# Fitting an antibody to the charged helices of DnaJ homolog subfamily B member 9

A surface crowded with charges is awkward to bind. Its side chains are already well served by water, and a binder that displaces that water must offer something as good in return. Our site on DnaJ homolog subfamily B member 9, an Hsp70 co-chaperone, poses this problem: acidic and basic residues surround a few nonpolar ones on a set of helices and a connecting loop.

Target sequence: MGKDYYNVLGIQKGATEDEIKKAYRKQALRYHPDKNKSPKAEDKFKEIAEAYDVLSDPKKKDVYDRFGEEGTCSVDQTQHVVIKSDE

Starting antibody Fv: VH: EVKLVESGGGLVAPGGSLKLSCAASGFKFKFNDMSWVRQTPEKRLEWVAYIKFIRNKKYYPDTVKGRFTISRDNAKNTLYLQMSSLKSEDTAIYYCIRSFFDIRYWGQGTTLTVSS VL: DVLMTQTPLSLPVSLGDQASISCRSSQTLQDSSGDNYLEWYLQKPGQSPKLLIYRASIRLSGVPDRFSGSGSGTDFTLKISRVEAEDLGVYYCFQSYDNNQTFGGGTKLEIK

Structure prediction before any mutation:
């Protein structure tokens, strides 16, 4: 079962770009290790940052919305291969 | 207390190279976005490089793209700016910036002079 | 790139005067929820720039309430209700709306 990036940000699928950005800022500030010293803040912050990295990139978000996290792994491999095969 | 200390500025001939450093303390360096902003002798402020903490994604304006490289060493809490093919218009005070949400923290600056 | 135009370039004042500085952007800095990604900085002689206002109108903690920011979209204003000696220096607006972050050209606040 892949990660639910919308749930990590505390929002619903179908959220607008601005809603995703605001949710990221709220969650990232809550768990940022410079503000939150709990033992699990760092890991939570990394999850929040990864969710935003996918959902804020139109190509990654489109693949994720259609195919889930498994699809973003395939897109990442395809994008990596395309980049590596560029002359 | 957030502290950013730039170093490595100096006098360089046109076409030359120089590497700036920024020693950072008072925050979790590896979880913060960082940037370089320069101030020209005419007092204009110009962003010249940005590095995100996630995947170390790097961004540059067209004025320096291909000539400047931002990088970071999270083990040393140090930000770098490698500059090459320097031009007289690169003469400026270079500031190291920590971006923390809506807040930017500025260093004291280090001066680059590009002159023959 | 977003062009940021500040006026005036120089603003001579007497202490106690009200001062007003304008910043205009070549495209909107307002997102669909109404937030404006515009900041104001003050640079005093010999110092690095210091943040005063973010999100167009929110004062940074510790900034006196005689500073106020207003405006939206493409037109923004910084006002100082009663200028004090420590307020002298160069003021910059800055946009963080897009990845190619840009500054205004600066406004020098100085004594007549």
């Amino acid at each position: 079962m892949g990660k639910d990036y919308y749930n990590v940000l505390g929002i619903q699928k179908g959220a607008t770009e601005d809603e995703i950005k605001k949710a990221y800022r709220k969650q990232a500030l809550r768990y940022h290790p410079d503000k939150n010293k709990s033992p699990k803040a760092e890991d939570k912050f990394k999850e929040i940052a990864e969710a935003y990295d996918v959902l804020s990139d139109p190509k990654k978000k489109d693949v994720y919305d259609r195919f889930g996290e498994e699809g973003t792994c395939s897109v990442d491999q395809t994008q990596h291969v395309v980049i590596k095969s560029d002359e | 207390e957030v502290k950013l200390v730039e170093s490595g500025g100096g006098l360089v001939a046109p076409g030359g190279s120089l590497k700036l450093s920024c020693a950072a303390s008072g925050f979790k360096f590896k979880f913060n976005d960082m940037s370089w902003v320069r101030q020209t002798p005419e007092k204009r402020l110009e962003w010249v490089a940005y590095i995100k903490f996630i995947r170390n994604k790097k961004y540059y304006p067209d004025t320096v793209k291909g000539r400047f490289t931002i990088s970071r060493d999270n083990a040393k809490n140090t930000l770098y700016l490698q500059m090459s093919s320097l031009k007289s218009e690169d003469t400026a005070i270079y500031y190291c910036i920590r971006s923390f949400f809506d807040i930017r923290y500025w260093g004291q600056g280090t001066t680059l002079t590009v002159s023959s | 790139d977003v062009l940021m135009t500040q006026t005036p370039l120089s603003l001579p004042v007497s202490l106690g005067d009200q001062a007003s500085i304008s910043c205009r952007s070549s495209q909107t800095l307002q997102d669909s929820s109404g937030d404006n990604y515009l900041e104001w900085y003050l640079q005093k002689p010999g110092q690095s720039p210091k943040l005063l206002i973010y999100r167009a109108s929110i004062r940074l903690s510790g900034v006196p309430d005689r500073f106020s920011g207003s405006g939206s979209g493409t037109d923004f204003t910084l006002k100082i209700s009663r200028v004090e000696a420590e307020d002298l220096g160069v003021y910059y607006c800055f946009q963080s709306y897009d990845n190619n972050q840009t500054f205004g050209g600066g406004t020098k606040l100085e004594i007549k």

Every structure and binding outcome here is a computed prediction, not a measurement. Antibody residues carry H: or L: for the heavy or light chain and are numbered sequentially along each, while target residues have no prefix. Each mutant is built on, and compared with, the best design so far, the incumbent.

## Mutant 1: H:K28D + H:F31N + H:D102E + L:D35E

H:Lys28 lies against Pro33 and Asp34 in the target's loop. H:Phe31 makes a backbone hydrogen bond with His32 and nestles among Pro33, Glu42, Phe45 and Lys46. H:Asp102 and L:Asp35 form salt bridges with Arg25 and Lys22, respectively.

If these substitutions were made, binding would probably be badly compromised. No reliable pose emerges. Losing the aromatic ring and placing an acid near Asp34 are both plausible causes, but they cannot be separated.

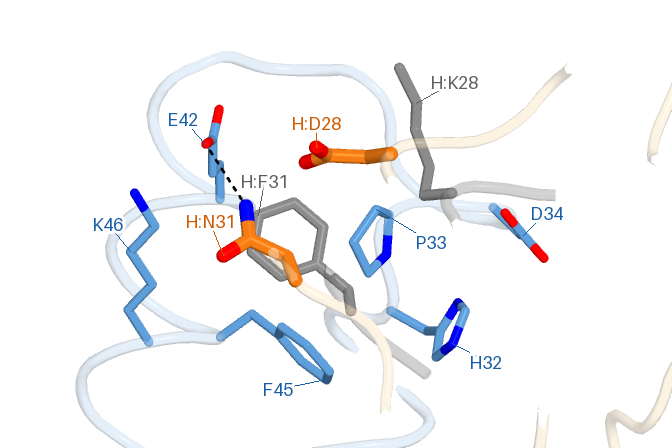
H:F31N and H:K28D near His32, Pro33, Asp34 and Phe45, with old side chains gray, new ones orange and target residues blue. Only one of the repeated predictions is pictured each time, with dashes for its possible hydrogen bonds; the description keeps to bonds found in a majority of the models.

## Mutant 2: H:F101L

H:Phe101, in the third heavy-chain binding loop, rests against Ala28, Leu29 and His32.

If tested, this mutant should come out behind the incumbent. Leucine holds on to Leu29 alone, although H:Lys28 gains a salt bridge to Glu42. In this setting, the smaller side chain seems to cover too little of the helix.

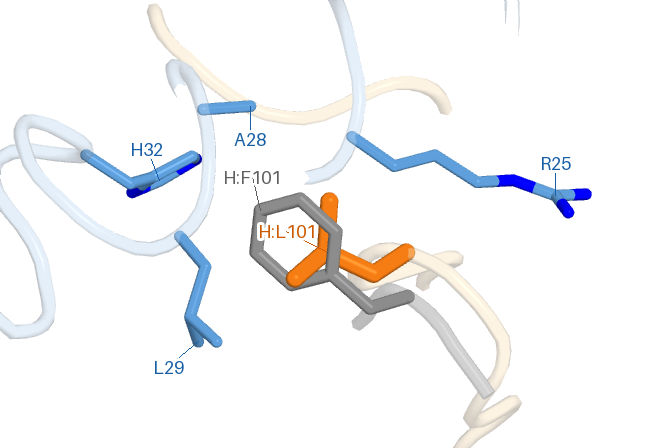
H:F101L beside Arg25, Ala28, Leu29 and His32.

## Mutant 3: H:N32Y

H:Asn32, in the first heavy-chain loop, hydrogen-bonds to Asp34.

With tyrosine here, predicted affinity rises, giving a new incumbent. H:Tyr32 keeps the hydrogen bond and also lies against His32 and Asp34. Nearby, H:Phe100 trades Asp34 and Lys35 for Ala28 and Phe45, H:Phe101 reaches Tyr24, and H:Arg98 loses its salt bridge to Asp34. The likely benefit is a ring that buries surface while still satisfying the acid, along with more nonpolar company for H:Phe100.

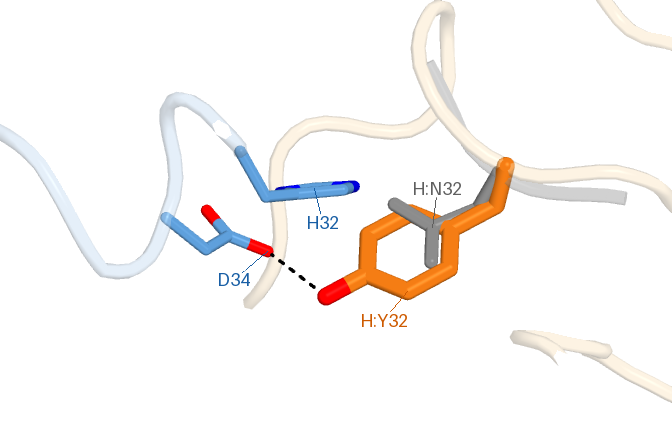
H:N32Y beside His32 and Asp34.

## Mutant 4: H:F31D + L:S32G + L:S33K + L:Y37W

H:Phe31 occupies its niche by Pro33 and Phe45. L:Ser32 hydrogen-bonds to Asp18, L:Ser33 grazes Asp18 and Lys22, and L:Tyr37 hydrogen-bonds to Lys22.

These changes would probably weaken binding severely. The antibody finds no dependable placement. An aspartate next to Glu42 and a lysine facing Lys22 could each be repelled, though neither is tested alone.

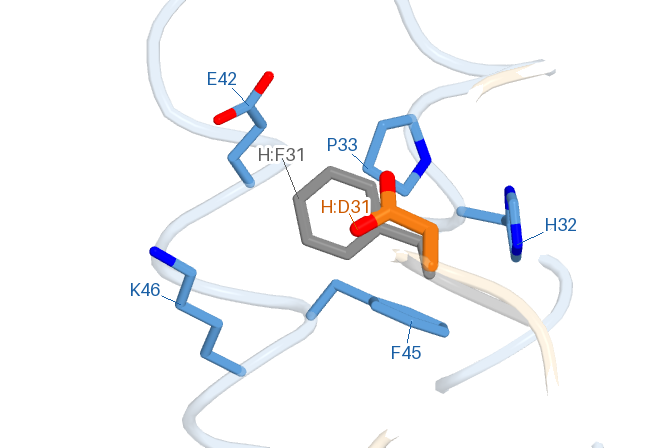
H:F31D overlaid on the incumbent's pose, among His32, Pro33, Glu42, Phe45 and Lys46.

## Mutant 5: H:F101L + L:S33D + L:D35L

H:Phe101 now contacts Tyr24, Arg25 and Ala28. L:Ser33 only brushes Asp18 and Lys22, while L:Asp35 pairs with Lys22.

This combination should finish ahead, and it becomes the incumbent. H:Leu101 meets Arg25, Ala28 and Leu29. L:Asp33 lies along Lys21 and Arg25, forming a salt bridge with the latter, and L:Leu35 skims Arg25. L:Asp31 gains a salt bridge to Lys21 and L:Tyr37 a hydrogen bond to Arg25, while L:Ser32 loses its backbone bond to Asp18.

The light chain's attention has moved from Lys22 to Lys21 and Arg25, which may suit it better. H:F101L was unfavorable in mutant 2, so its value may depend on its surroundings.

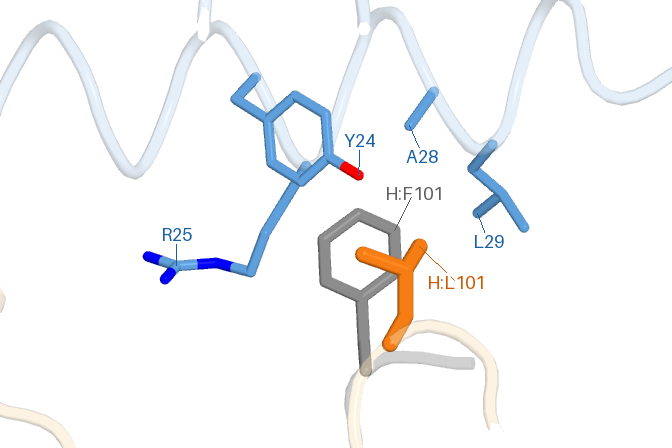
H:F101L beside Tyr24, Arg25, Ala28 and Leu29.

## Mutant 6: H:K58T

H:Lys58 sits in the second heavy-chain loop without any lasting target contact.

With threonine, predicted affinity stays about where it was, and the incumbent remains. The new residue is equally uninvolved, which probably explains the result. Across the interface, L:Asp31 settles against Lys21 but also nears the like-charged Glu17.

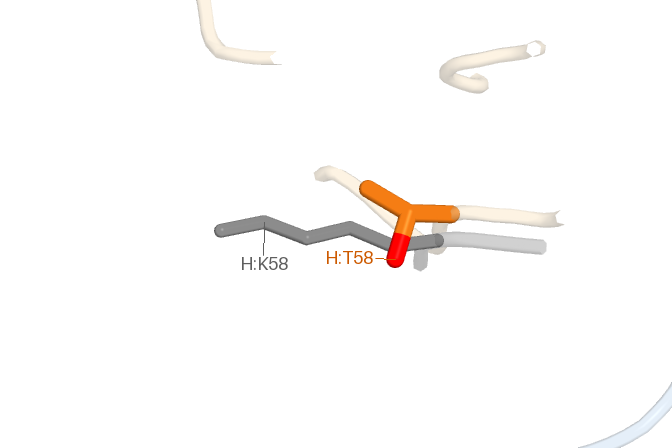
H:K58T, with no target residue close enough to draw.

## Mutant 7: H:K52N

H:Lys52, in the same loop, also has no consistent partner on the target.

If it became asparagine, binding would probably suffer. The pose shifts, H:Asn52 just reaches Asp53, and H:Ile54 picks up Lys46. These contacts do not explain the loss, but the lysine may help position the loop indirectly.

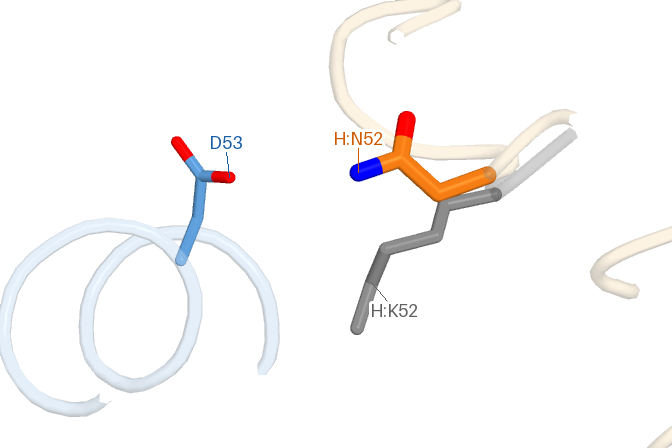
H:K52N near Asp53, with the old binder overlaid on the new pose.

## Mutant 8: H:F31Y + H:L101F + L:L35D + L:L60F

H:Phe31 sits between Pro33 and the helix bearing Glu42 and Phe45. H:Leu101 covers Arg25, Ala28 and Leu29, L:Leu35 lightly touches Arg25, and L:Leu60 has no steady contact.

If tested, this mutant should land far behind the incumbent. Yet H:Tyr31 keeps the old contacts and adds a hydrogen bond to Glu42, H:Phe101 adds Tyr24, and L:Asp35 pairs with Lys22, as does L:Asp31. L:Phe60 stays uninvolved. H:Lys28 loses its salt bridge to Glu42 and H:Ile54 leaves Glu50, but the contacts offer no clear account of so large a drop.

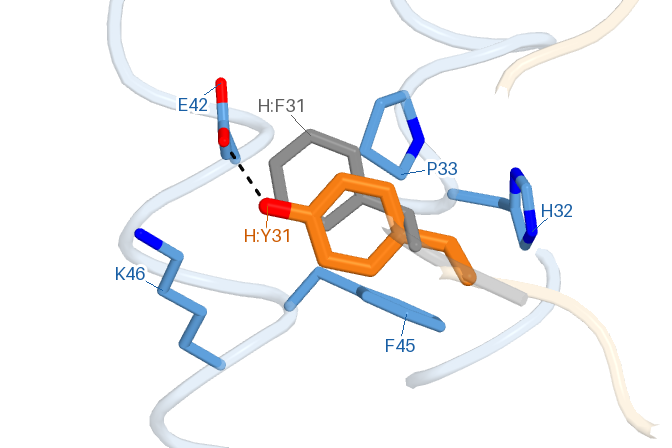
H:F31Y among His32, Pro33, Glu42, Phe45 and Lys46.

## Mutant 9: L:R55E

L:Arg55, in the second light-chain loop, sits close to another positive charge, the target's Arg25.

With the charge reversed, predicted affinity falls. L:Glu55 does form a salt bridge with Arg25, but the L:Tyr37 bond to Arg25 and the L:Asp31 pairing with Lys21 disappear. The new pair apparently disrupts a network worth more than itself.

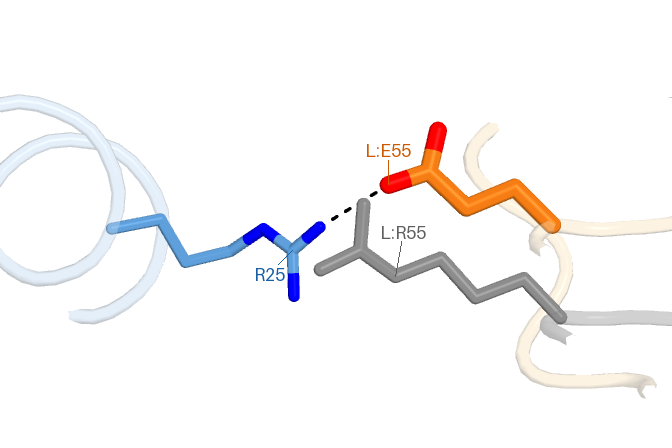
L:R55E beside Arg25.

## Mutant 10: H:F31P + H:Y32N + H:I54V

H:Phe31 and H:Tyr32 together engage the loop from His32 to Asp34, while H:Ile54 leans on Ala49, Glu50 and Asp53.

Making these substitutions would probably damage binding heavily, and no trustworthy pose is found. The set removes both aromatic rings, undoing the gain of mutant 3, and proline may also distort the backbone that bonds to His32.

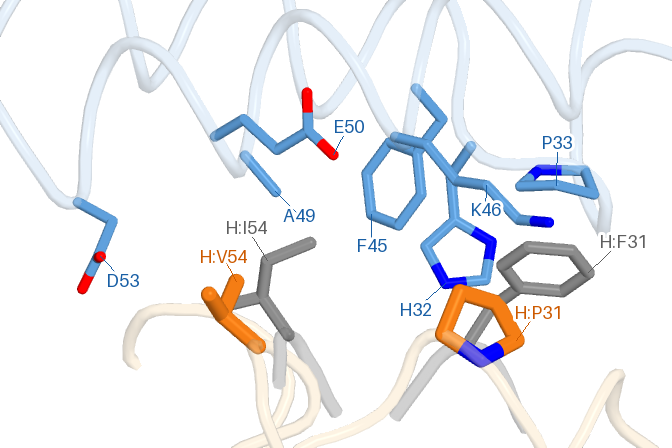
H:F31P and H:I54V overlaid on the incumbent's pose, near Pro33, Phe45, Ala49 and Asp53.

## Mutant 11: H:Y32K + H:F53W + L:Y37F

H:Tyr32 contacts His32 and hydrogen-bonds to Asp34. H:Phe53 covers Phe45 and Ala49, and L:Tyr37 hydrogen-bonds to Arg25.

This mutant should trail the incumbent by a wide margin. Its binding geometry is unresolved. Both tyrosine hydroxyls are gone and tryptophan may be too bulky for the patch, but the blame cannot be apportioned.

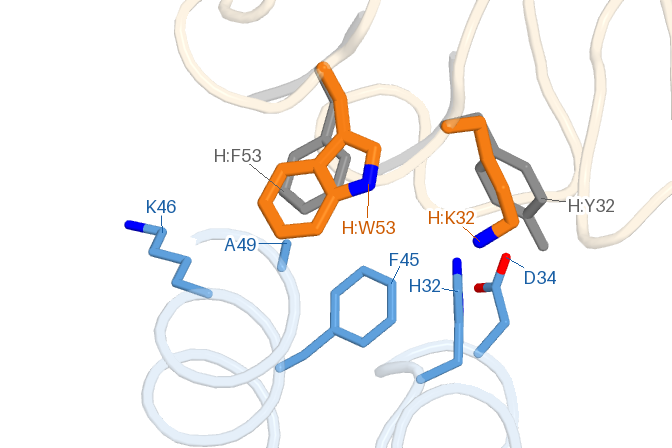
H:Y32K and H:F53W overlaid on the incumbent's pose, near His32, Asp34, Phe45 and Ala49.

## Mutant 12: H:F100Y

H:Phe100 fits among Ala28, Leu29, His32 and Phe45.

With one added hydroxyl, predicted affinity falls sharply. H:Tyr100 hydrogen-bonds to the backbone of Ala28 and Leu29 and still touches His32, but loses the nonpolar packing with Ala28, Leu29 and Phe45. L:Asp33 gains Lys22, while the links from L:Asp31 to Lys21 and L:Tyr37 to Arg25 break. This pocket seems unable to take a polar tip without unseating the ring.

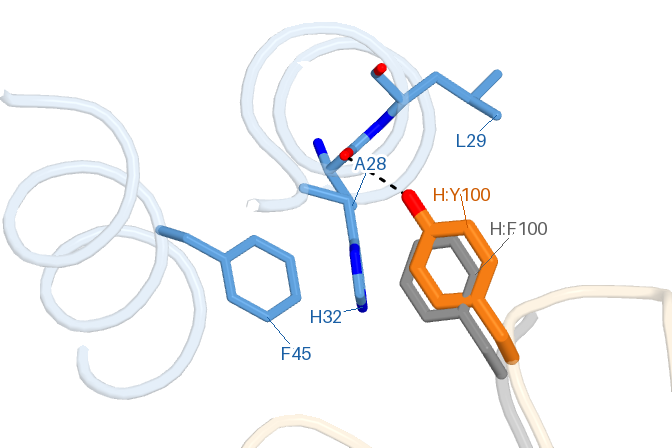
H:F100Y among Ala28, Leu29, His32 and Phe45.

## Mutant 13: H:L101F

H:Leu101 lies against Arg25, Ala28 and Leu29.

If phenylalanine alone were restored, binding would probably be weakened. The ring keeps those contacts and adds Tyr24, so the contacts do not explain the loss. Leucine is favored here although phenylalanine was favored in mutant 2, suggesting that the intervening substitutions changed what fits.

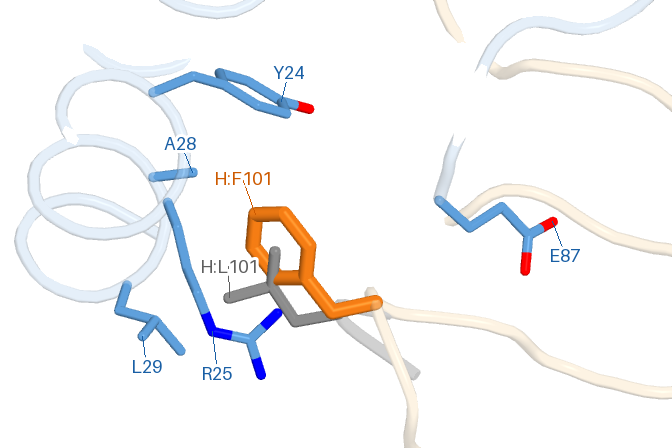
H:L101F near Tyr24, Arg25, Ala28 and Leu29, with the old binder overlaid on the new pose.

## Mutant 14: H:F31Y + H:F53V + H:F100Q

These phenylalanines all touch Phe45. H:Phe31 also reaches Pro33, H:Phe53 reaches Ala49, and H:Phe100 reaches Ala28 and Leu29.

If tested, this mutant should come out far behind, with no convincing pose. Making the cluster around Phe45 smaller and more polar probably dismantles the interface's nonpolar core.

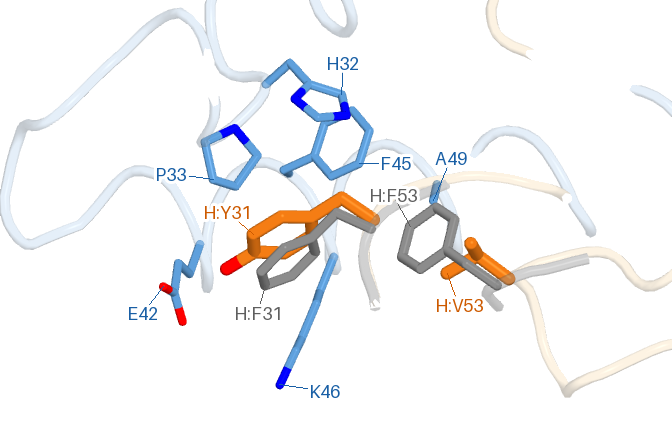
H:F31Y and H:F53V overlaid on the incumbent's pose, near Pro33, Glu42, Phe45 and Ala49.

## Mutant 15: H:K28S + H:I54L + H:K57E + L:Q30E

H:Lys28 contacts Pro33 and Asp34 and pairs with Glu42, but lies near Lys37. H:Ile54 rests on Ala49, Glu50 and Asp53. H:Lys57 pairs with Asp53 but lies near Lys60. L:Gln30 has no regular partner.

With these substitutions, predicted affinity rises, and the mutant becomes the incumbent. H:Ser28 keeps the backbone bond to Asp34 and adds another hydrogen bond to it. H:Leu54 covers the same residues as before, L:Glu30 stays out of contact, and H:Phe31 lets go of Lys46. H:Glu57 ends up near the like-charged Asp53. Relieving the repulsion from Lys37 and Lys60 may outweigh the lost salt bridges, but no substitution can be credited individually.

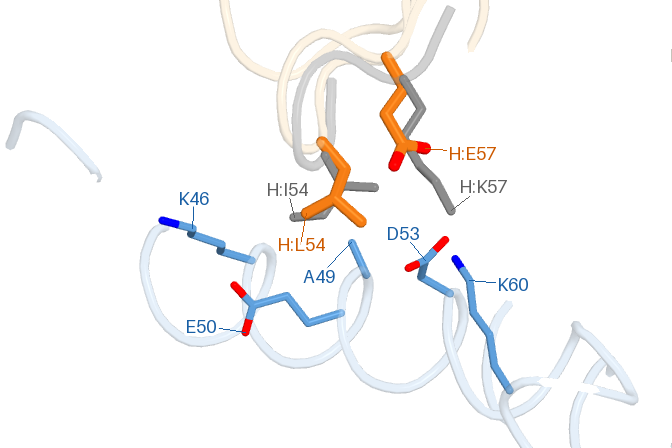
H:I54L and H:K57E near Ala49, Glu50, Asp53 and Lys60.

## The resulting design

Mutant 15 is the best overall, with a confidently modelled interface and predicted binding far better than at the start. It carries H:K28S + H:N32Y + H:I54L + H:K57E + H:F101L + L:Q30E + L:S33D + L:D35L.

Final sequence: VH: EVKLVESGGGLVAPGGSLKLSCAASGFSFKFYDMSWVRQTPEKRLEWVAYIKFLRNEKYYPDTVKGRFTISRDNAKNTLYLQMSSLKSEDTAIYYCIRSFLDIRYWGQGTTLTVSS VL: DVLMTQTPLSLPVSLGDQASISCRSSQTLEDSDGLNYLEWYLQKPGQSPKLLIYRASIRLSGVPDRFSGSGSGTDFTLKISRVEAEDLGVYYCFQSYDNNQTFGGGTKLEIK

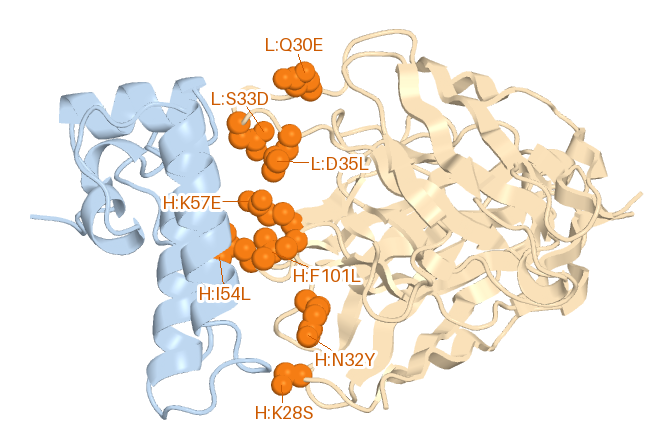
The final complex, with the target pale blue, the binder pale orange and side chains that differ from the start as orange spheres.

## What this target wants

The predictions favor a nonpolar core around Phe45, supplied by H:Phe31, H:Phe53 and H:Phe100. The case is clearest for H:Phe100, where even tyrosine is costly. Every mutant altering the other two fares much worse, though always with accompanying changes. Beside this core, H:Leu54 covers Ala49, and leucine is preferred at H:101 once its surroundings have changed.

At the edges, the predictions favor hydrogen-bond donors for Asp34, especially the ring-bearing H:Tyr32, joined by H:Ser28. Lys21 and Arg25 are served by the acids L:Asp31 and L:Asp33 and the hydroxyl of L:Tyr37, while H:Arg55 pairs with Asp53.

They argue against making the core polar, swapping H:Lys52 for asparagine just because it looks idle, or adding a salt bridge, as with L:R55E, at the expense of the existing network around Lys21 and Arg25.